Scientist: The target is the T6SS immunity protein Tdi1 C-terminal domain-containing protein from Asticcacaulis, possibly just one domain of it.

Target sequence: MRDIIQKEWGWLGFEVDQVMAVNAFGNVLFRSLDGQYRRICPEDLLCEPIARDDANYRLVLQDADFQVDWKMERLVEMARDTIGDLHEGYSYCLKLWTPLGGEYAVDNIAQAPTDQVMASAGHVAFHIKDVPNGGQIQLKVVD

Starting nanobody, numbered sequentially along the chain: DVQLQASGGGSVQAGGSLRLSCVASQNVSDFWYTGWYRQVPGSQRERVALISKAKIVYAGSVEGRFTISRDNAKNSIYLQMNNLKPEDSAVYYCRAANVNSYWGQGTQVTVSS

The two are predicted to dock like this:
Amino acid sequence: MRDIIQKEWGWLGFEVDQVMAVNAFGNVLFRSLDGQYRRICPEDLLCEPIARDDANYRLVLQDADFQVDWKMERLVEMARDTIGDLHEGYSYCLKLWTPLGGEYAVDNIAQAPTDQVMASAGHVAFHIKDVPNGGQIQLKVVD
Amino acid sequence: DVQLQASGGGSVQAGGSLRLSCVASQNVSDFWYTGWYRQVPGSQRERVALISKAKIVYAGSVEGRFTISRDNAKNSIYLQMNNLKPEDSAVYYCRAANVNSYWGQGTQVTVSS
Repeated sequence: MRDIIQKEWGWLGFEVDQVMAVNAFGNVLFRSLDGQYRRICPEDLLCEPIARDDANYRLVLQDADFQVDWKMERLVEMARDTIGDLHEGYSYCLKLWTPLGGEYAVDNIAQAPTDQVMASAGHVAFHIKDVPNGGQIQLKVVD
Repeated sequence: DVQLQASGGGSVQAGGSLRLSCVASQNVSDFWYTGWYRQVPGSQRERVALISKAKIVYAGSVEGRFTISRDNAKNSIYLQMNNLKPEDSAVYYCRAANVNSYWGQGTQVTVSS
């Protein structure tokens, strides 16, 4: 996991120190070498800081609302009811990412190996980072 | 420093509707999540609704009656409250959080039988 995050998401300008946690949707909490803590949400093609240092991170983990957002229990229940339990080493994911117009809906749920979920999201996020309206891609069609 | 200004509270009869608004002093897109919370005197503050990008969670007691939304252009979050019940009476607070957590001052909602 650490090496995949560095390879596919490191273009954001961080260096990965340690992976702290992974959830059922392949979201990852990790510490970067600058002492900040970050969350990757592959389904949203998103990597954002969630704590500025160790002390702040401990407070964030104690926050009940953070835990609700982190566990994603209602989305996990929907996913399990739709496509069954996760295979070992797998995470739930969206067939179409939310910036590209995907919705949190039963017809958009899949599962795949967690490393693949992380790598694919990082790759796509890099290639669309400069595209306006993140949920739409304008392609030139050659006749 | 972030300022959150909550408004839209008031008194209504049971079955009525209210819309709460919370205006932030900076872009609401800068926050990991935003939400609405309520507190009755002598009780702990409880989460009513939470929105993080497109992920929305409601308290079971309000699901189907309340709707949270964001308007990034107006730096605002909203709570549409329909079919109000006396047990919904409380002070309602908005919250916005990233590496820091910020709270609005609260707005009173009173629902009479």

Colleague: Every structure and outcome here is a prediction, with no binding measurements behind it.

Scientist: What happens with A54->W in the binder's CDR2 and N100->E in CDR3?

Colleague: A54 rests against the target's Y104, while N100 has no stable partner. The variant underperforms in silico, so the starting design remains the parent. No reliable pose emerges. Tryptophan may be too bulky beside Y104, but I can't separate its effect from the glutamate's.

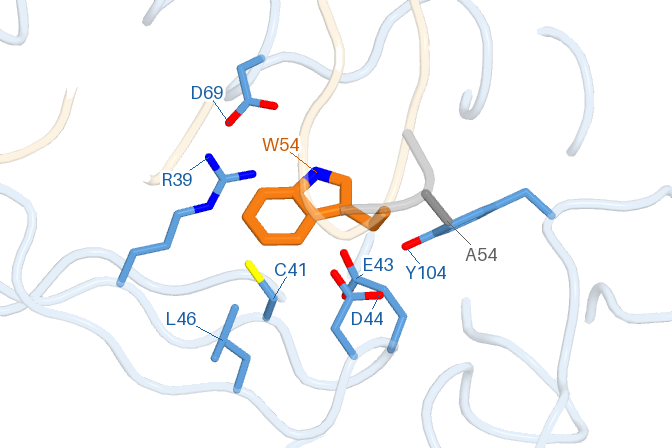
A54->W is overlaid on the parent's pose near target D44, L46 and Y104, with the old side chain gray, the new one orange and target residues blue. Here and below, any dashes link polar atoms that lie close in one sampled model; the text counts only contacts that most of the models share.

Scientist: And K53->R, K55->I and V57->I, all in CDR2?

Colleague: K53 touches target L46, and V57 touches V68. K55 lies against target M72, L75 and Y104 and pairs with E43 and D44, but sits near the positive R39. This variant is expected to enhance affinity greatly and becomes the parent. R53 forms salt bridges with target D44 and E48, while I55 and I57 both meet V68. Plausibly, arginine takes over the acidic patch while isoleucine removes the repulsion from R39, though no mutation is tested alone.

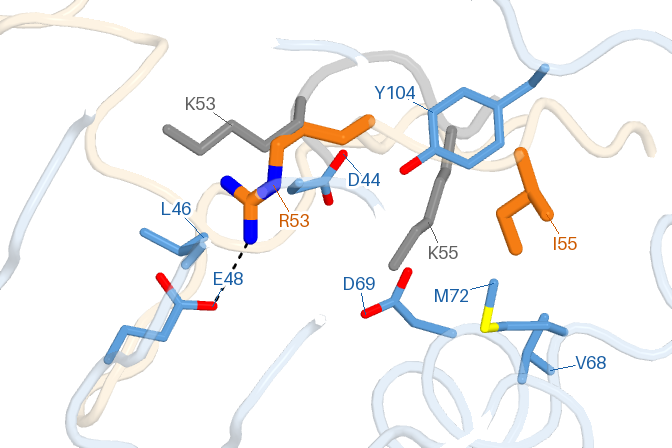
K55->I and K53->R are shown with target D44, E48, V68 and M72.

Scientist: What about W32->L and Y33->R in CDR1, with N100->Q?

Colleague: In the parent, W32 packs against target I50, V60 and F66. Y33 lies along D65, F66 and D69 and hydrogen-bonds to the F66 backbone, and N100 now hydrogen-bonds to target R52. The variant underperforms badly in silico and yields no dependable pose. Removing both aromatic rings probably costs much of CDR1's packing.

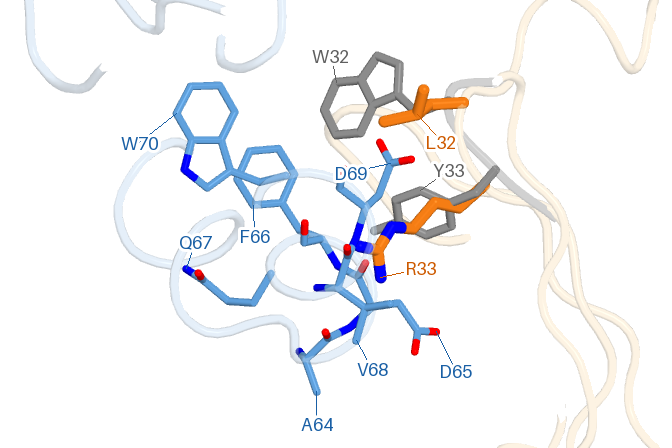
Y33->R and W32->L are overlaid on the parent's pose beside target D65, F66 and D69.

Scientist: Suppose the binder takes S29->D in CDR1, plus R53->S and A54->T.

Colleague: S29 has no steady contact, R53 pairs with target D44 and E48, and A54 touches Y104. A large reduction in affinity is expected, and the parent stays. With no trustworthy pose, I can only suspect the loss of arginine's salt bridges, which a short, neutral serine cannot replace.

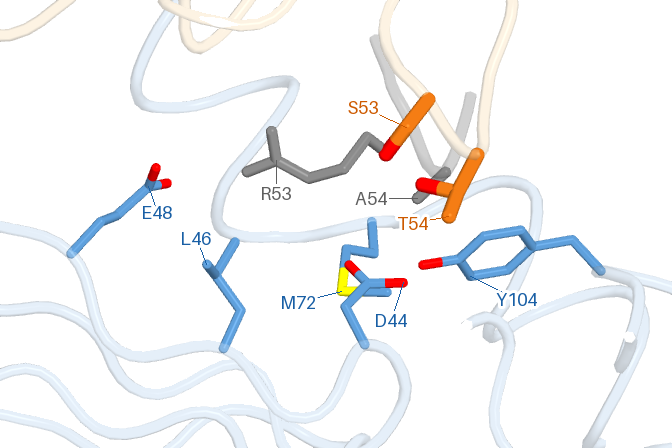
A54->T and R53->S are overlaid on the parent's pose near target D44, E48 and Y104.

Scientist: How does Y33->G fare with R53->K?

Colleague: Y33 covers target D65, F66 and D69, and R53 reaches D44 and E48. In silico, this pair underperforms by a wide margin. The pose shifts: G33 makes no lasting contact, and the binder's W32 leaves target I50 for D65 and D69. K53 pairs with target E43 and D44 but comes close to R39. Tryptophan may be moving into space the tyrosine vacates, and keeping a positive charge at 53 isn't enough to hold the arrangement.

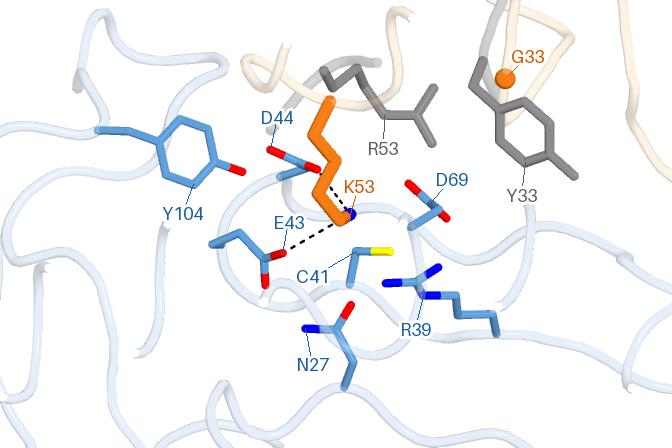
R53->K and Y33->G are shown with target R39, E43, D44 and D69.

Scientist: What do S29->D and N100->D do together?

Colleague: S29 has no regular partner, and N100 hydrogen-bonds to target R52. The variant strongly outperforms the parent in silico, so both mutations carry forward. D100 turns that hydrogen bond into a salt bridge, while D29 still has no steady contact. The binder's W32 also gains packing with target E48 and a hydrogen bond to the P49 backbone. The new charge pair is the likeliest explanation, although D29 could contribute at longer range.

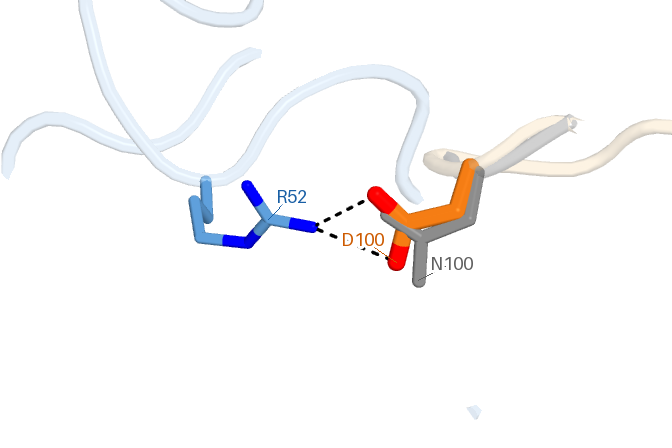
N100->D is shown beside target R52.

Scientist: Take Y33->F with I57->N.

Colleague: Y33 packs along target D65, F66 and D69, with its hydrogen bond to the F66 backbone, and I57 touches V68. These mutations are expected to enhance affinity, making this the new parent. F33 keeps the packing without the hydrogen bond, and N57 still touches V68. Nearby, the binder's L50 gains contact with V68, and I55 moves from V68 to M72. The ring seems to matter more than the hydroxyl, and the gain may reflect neighbors settling differently. Neither mutation can take sole credit.

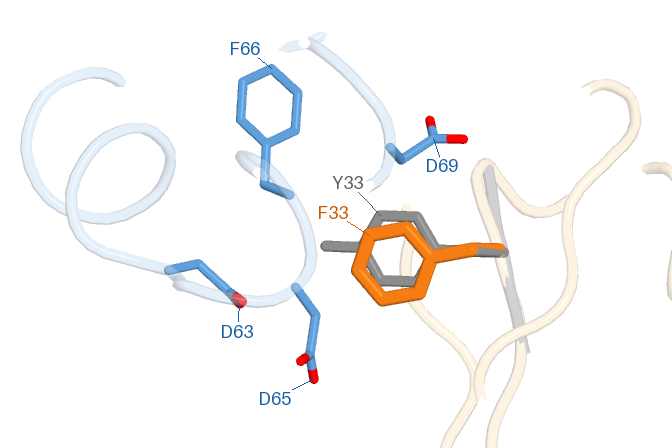
Y33->F is shown with target D63, D65, F66 and D69.

Scientist: And L50->F with I55->T, both in CDR2?

Colleague: L50 sits against target D65 and V68, and I55 against D69 and M72. This one underperforms in silico, leaving the parent in place. F50 keeps leucine's partners, but T55 only grazes target L75. The binder's N57 trades its V68 contact for a hydrogen bond to R74. Threonine may be too small and polar to cover the surface that isoleucine does.

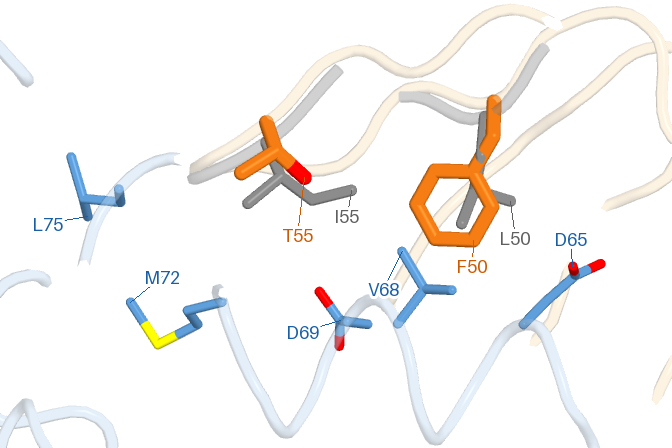
L50->F and I55->T are shown with target D65, V68, D69, M72 and L75.

Scientist: What if W32->F comes with V99->S and D100->Y in CDR3?

Colleague: W32 contacts target E48, I50, V60 and F66 and hydrogen-bonds to the P49 backbone. V99 packs against target P49, I50 and R52, and D100 pairs with R52. The expected effect is reduced affinity. F32 retains much of the packing but loses V60 and the hydrogen bond, which phenylalanine's ring cannot donate. S99 gives up valine's packing and makes a backbone hydrogen bond to target N56. Y100 touches and hydrogen-bonds to R52 without a complementary charge. Any of these losses could contribute.

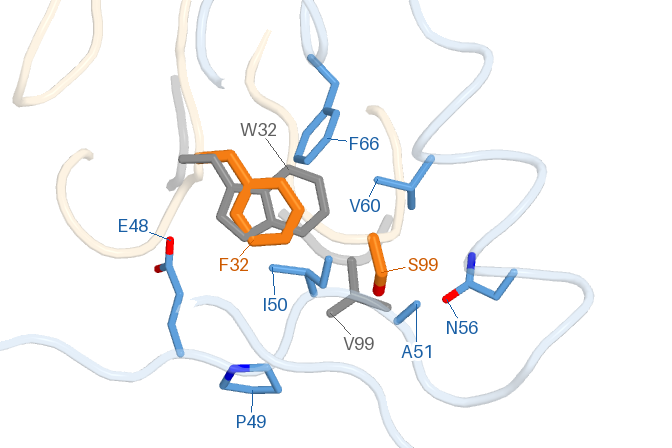
W32->F and V99->S are shown with target P49, I50, N56, V60 and F66.

Scientist: How about A54->L and I55->M?

Colleague: A54 touches target Y104, and I55 touches D69 and M72. The variant underperforms the parent in silico. L54 reaches both M72 and Y104, but M55 keeps only D69, and the binder's L50 loses target V68. Larger or more flexible side chains may disturb how CDR2 sits, so extra contact at one position needn't help overall.

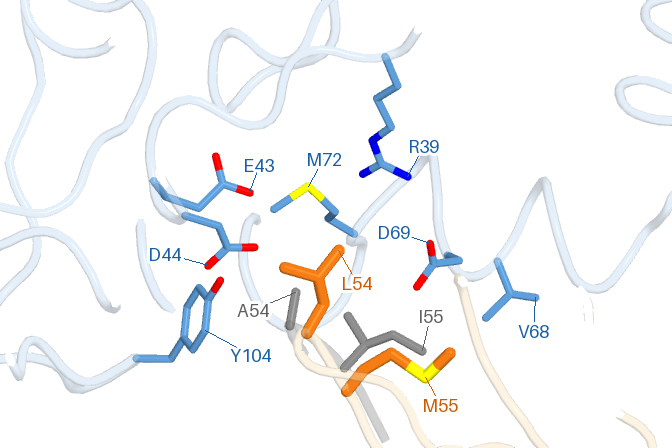
A54->L and I55->M are shown with target V68, D69, M72 and Y104.

Scientist: What comes of F33->T and L50->T?

Colleague: F33 lies over target D65, F66 and D69, and L50 over D65 and V68. Affinity is expected to be sharply reduced. Neither threonine holds a contact, and the pose moves. W32 abandons target E48, P49 and I50 for D65 and D69, and R53 approaches the like-charged R39. This resembles the variant with G33, suggesting that a large ring at 33 helps keep W32 in place.

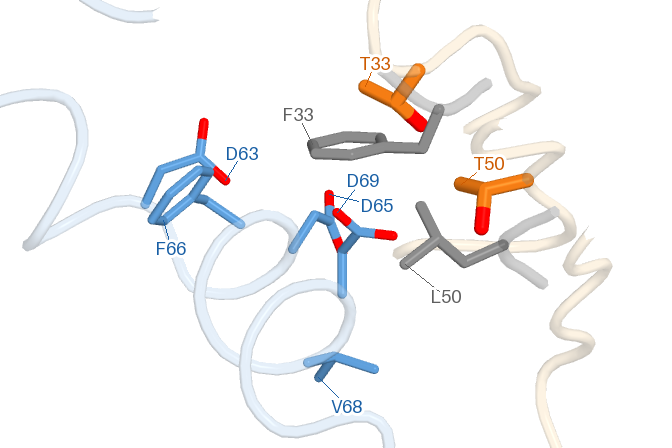
F33->T and L50->T are shown with target D65, F66, V68 and D69.

Scientist: And F33->Y together with D100->Y?

Colleague: F33 packs against target D65, F66 and D69, while D100 forms the salt bridge to R52. The variant heavily underperforms in silico. Y33 keeps the packing and regains the hydrogen bond to the F66 backbone, and Y100 touches and hydrogen-bonds to R52. Losing the charge pair is a plausible cost, but the other variant with Y100 suffers less. These contacts don't explain the size of the drop.

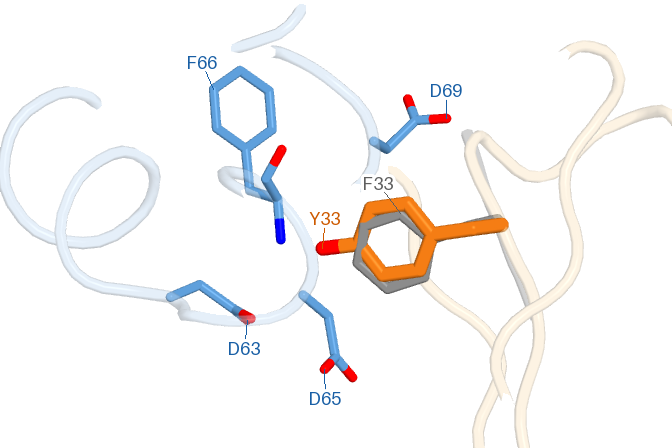
F33->Y is shown beside target D63, D65, F66 and D69.

Scientist: What happens in CDR2 with S52->R and R53->H?

Colleague: S52 hydrogen-bonds to target D69, and R53 pairs with E48 in this parent. The pair is expected to reduce affinity. The binder's new R52 forms salt bridges with target E48 and D69 but lies near R39, while H53 merely brushes D44 and L46. I55 also loses target D69 and M72 and meets Y104 instead. Repulsion and disturbed packing may outweigh the new charge pairs.

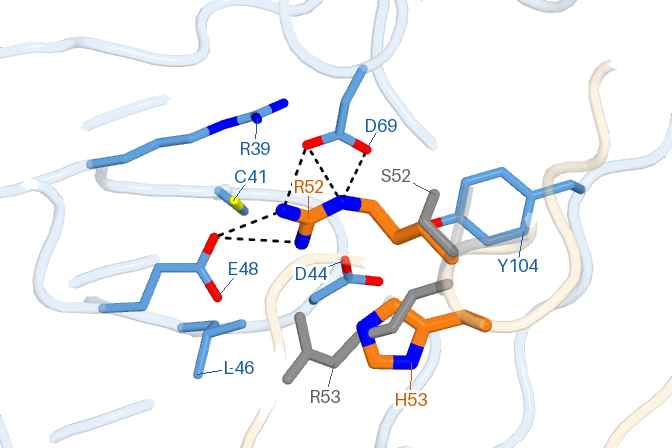
S52->R and R53->H are shown with target R39, D44, L46, E48 and D69.

Scientist: Consider L50->H with I55->N.

Colleague: L50 contacts target D65 and V68, and I55 contacts D69 and M72. In silico the variant underperforms, so the parent is unchanged. H50 shifts to target D69, and N55 only skims V68, D69, M72 and L75. Despite its acidic residues, this stretch seems to suit nonpolar side chains that can cover V68 and M72.

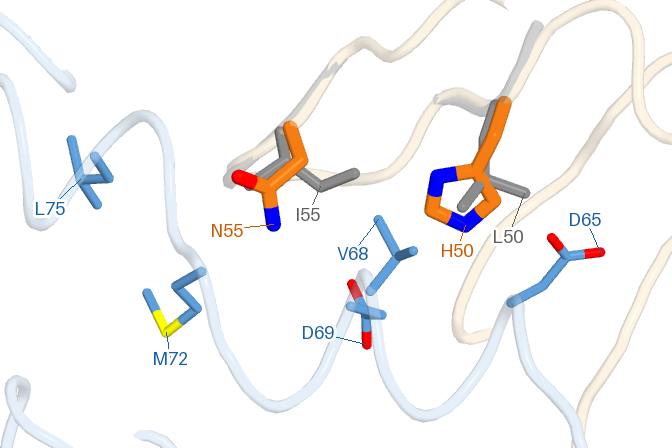
I55->N and L50->H are shown with target D65, V68, D69, M72 and L75.

Scientist: What about I56->L in CDR2 and D100->L?

Colleague: The binder's I56 has no steady target contact, and D100 pairs with target R52. A steep reduction in affinity is expected. The pose changes, L56 still has no partner, and L100 makes only glancing contact with target L12. Leucine can neither pair with nor hydrogen-bond to arginine through its side chain, so a lost anchor is the likely cause, though an indirect effect of L56 remains possible.

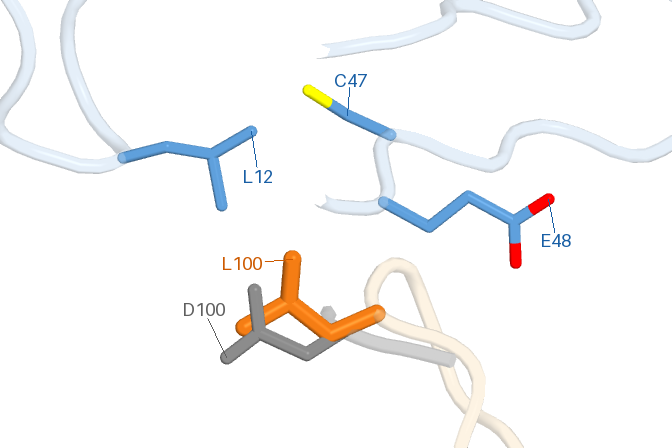
D100->L is shown with the parent overlaid on the new pose, near target L12, C47 and E48.

Scientist: Which design comes out best overall?

Colleague: The one formed by Y33->F and I57->N. Relative to the start, it carries S29->D, Y33->F, K53->R, K55->I, V57->N and N100->D. It far outperforms the starting design in silico, with a confidently predicted interface.

Its sequence is: DVQLQASGGGSVQAGGSLRLSCVASQNVDDFWFTGWYRQVPGSQRERVALISRAIINYAGSVEGRFTISRDNAKNSIYLQMNNLKPEDSAVYYCRAANVDSYWGQGTQVTVSS

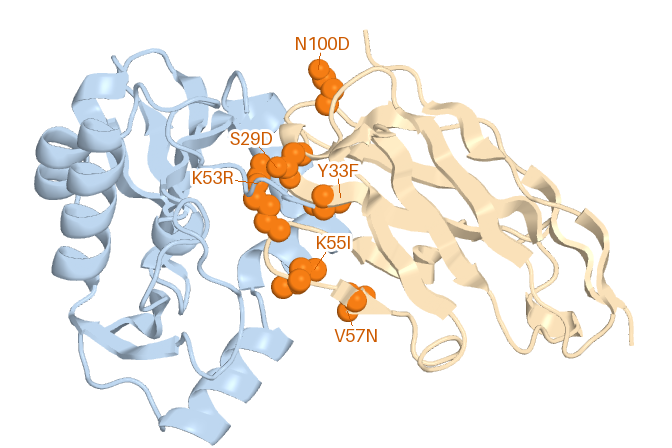
The whole final complex shows the target in pale blue and the binder in pale orange, with side chains that differ from the start as orange spheres.

Scientist: So what does this target want from a binder?

Colleague: The predictions favor aromatic packing flanked by well-placed charges. In CDR1, that means W32 against target I50, V60 and F66, hydrogen-bonding to the P49 backbone, and F33 along D65, F66 and D69. In CDR2, they favor nonpolar L50 and I55 by target V68 and M72, small S52 and A54 by D69 and Y104, and R53 reaching E48. Position 57 accepts asparagine beside V68. In CDR3, V99 packs against target P49, I50 and R52, and D100 pairs with R52.

The binder's Y37, R47 and R95 also engage target D65, with R95 reaching D63, but no variant tests them. Because mutations come in groups, each preference is an inference. The predictions argue against losing the CDR1 rings, enlarging position 54, putting polar residues at 50 or 55, placing positive charge near target R39, and giving up the aspartate opposite target R52.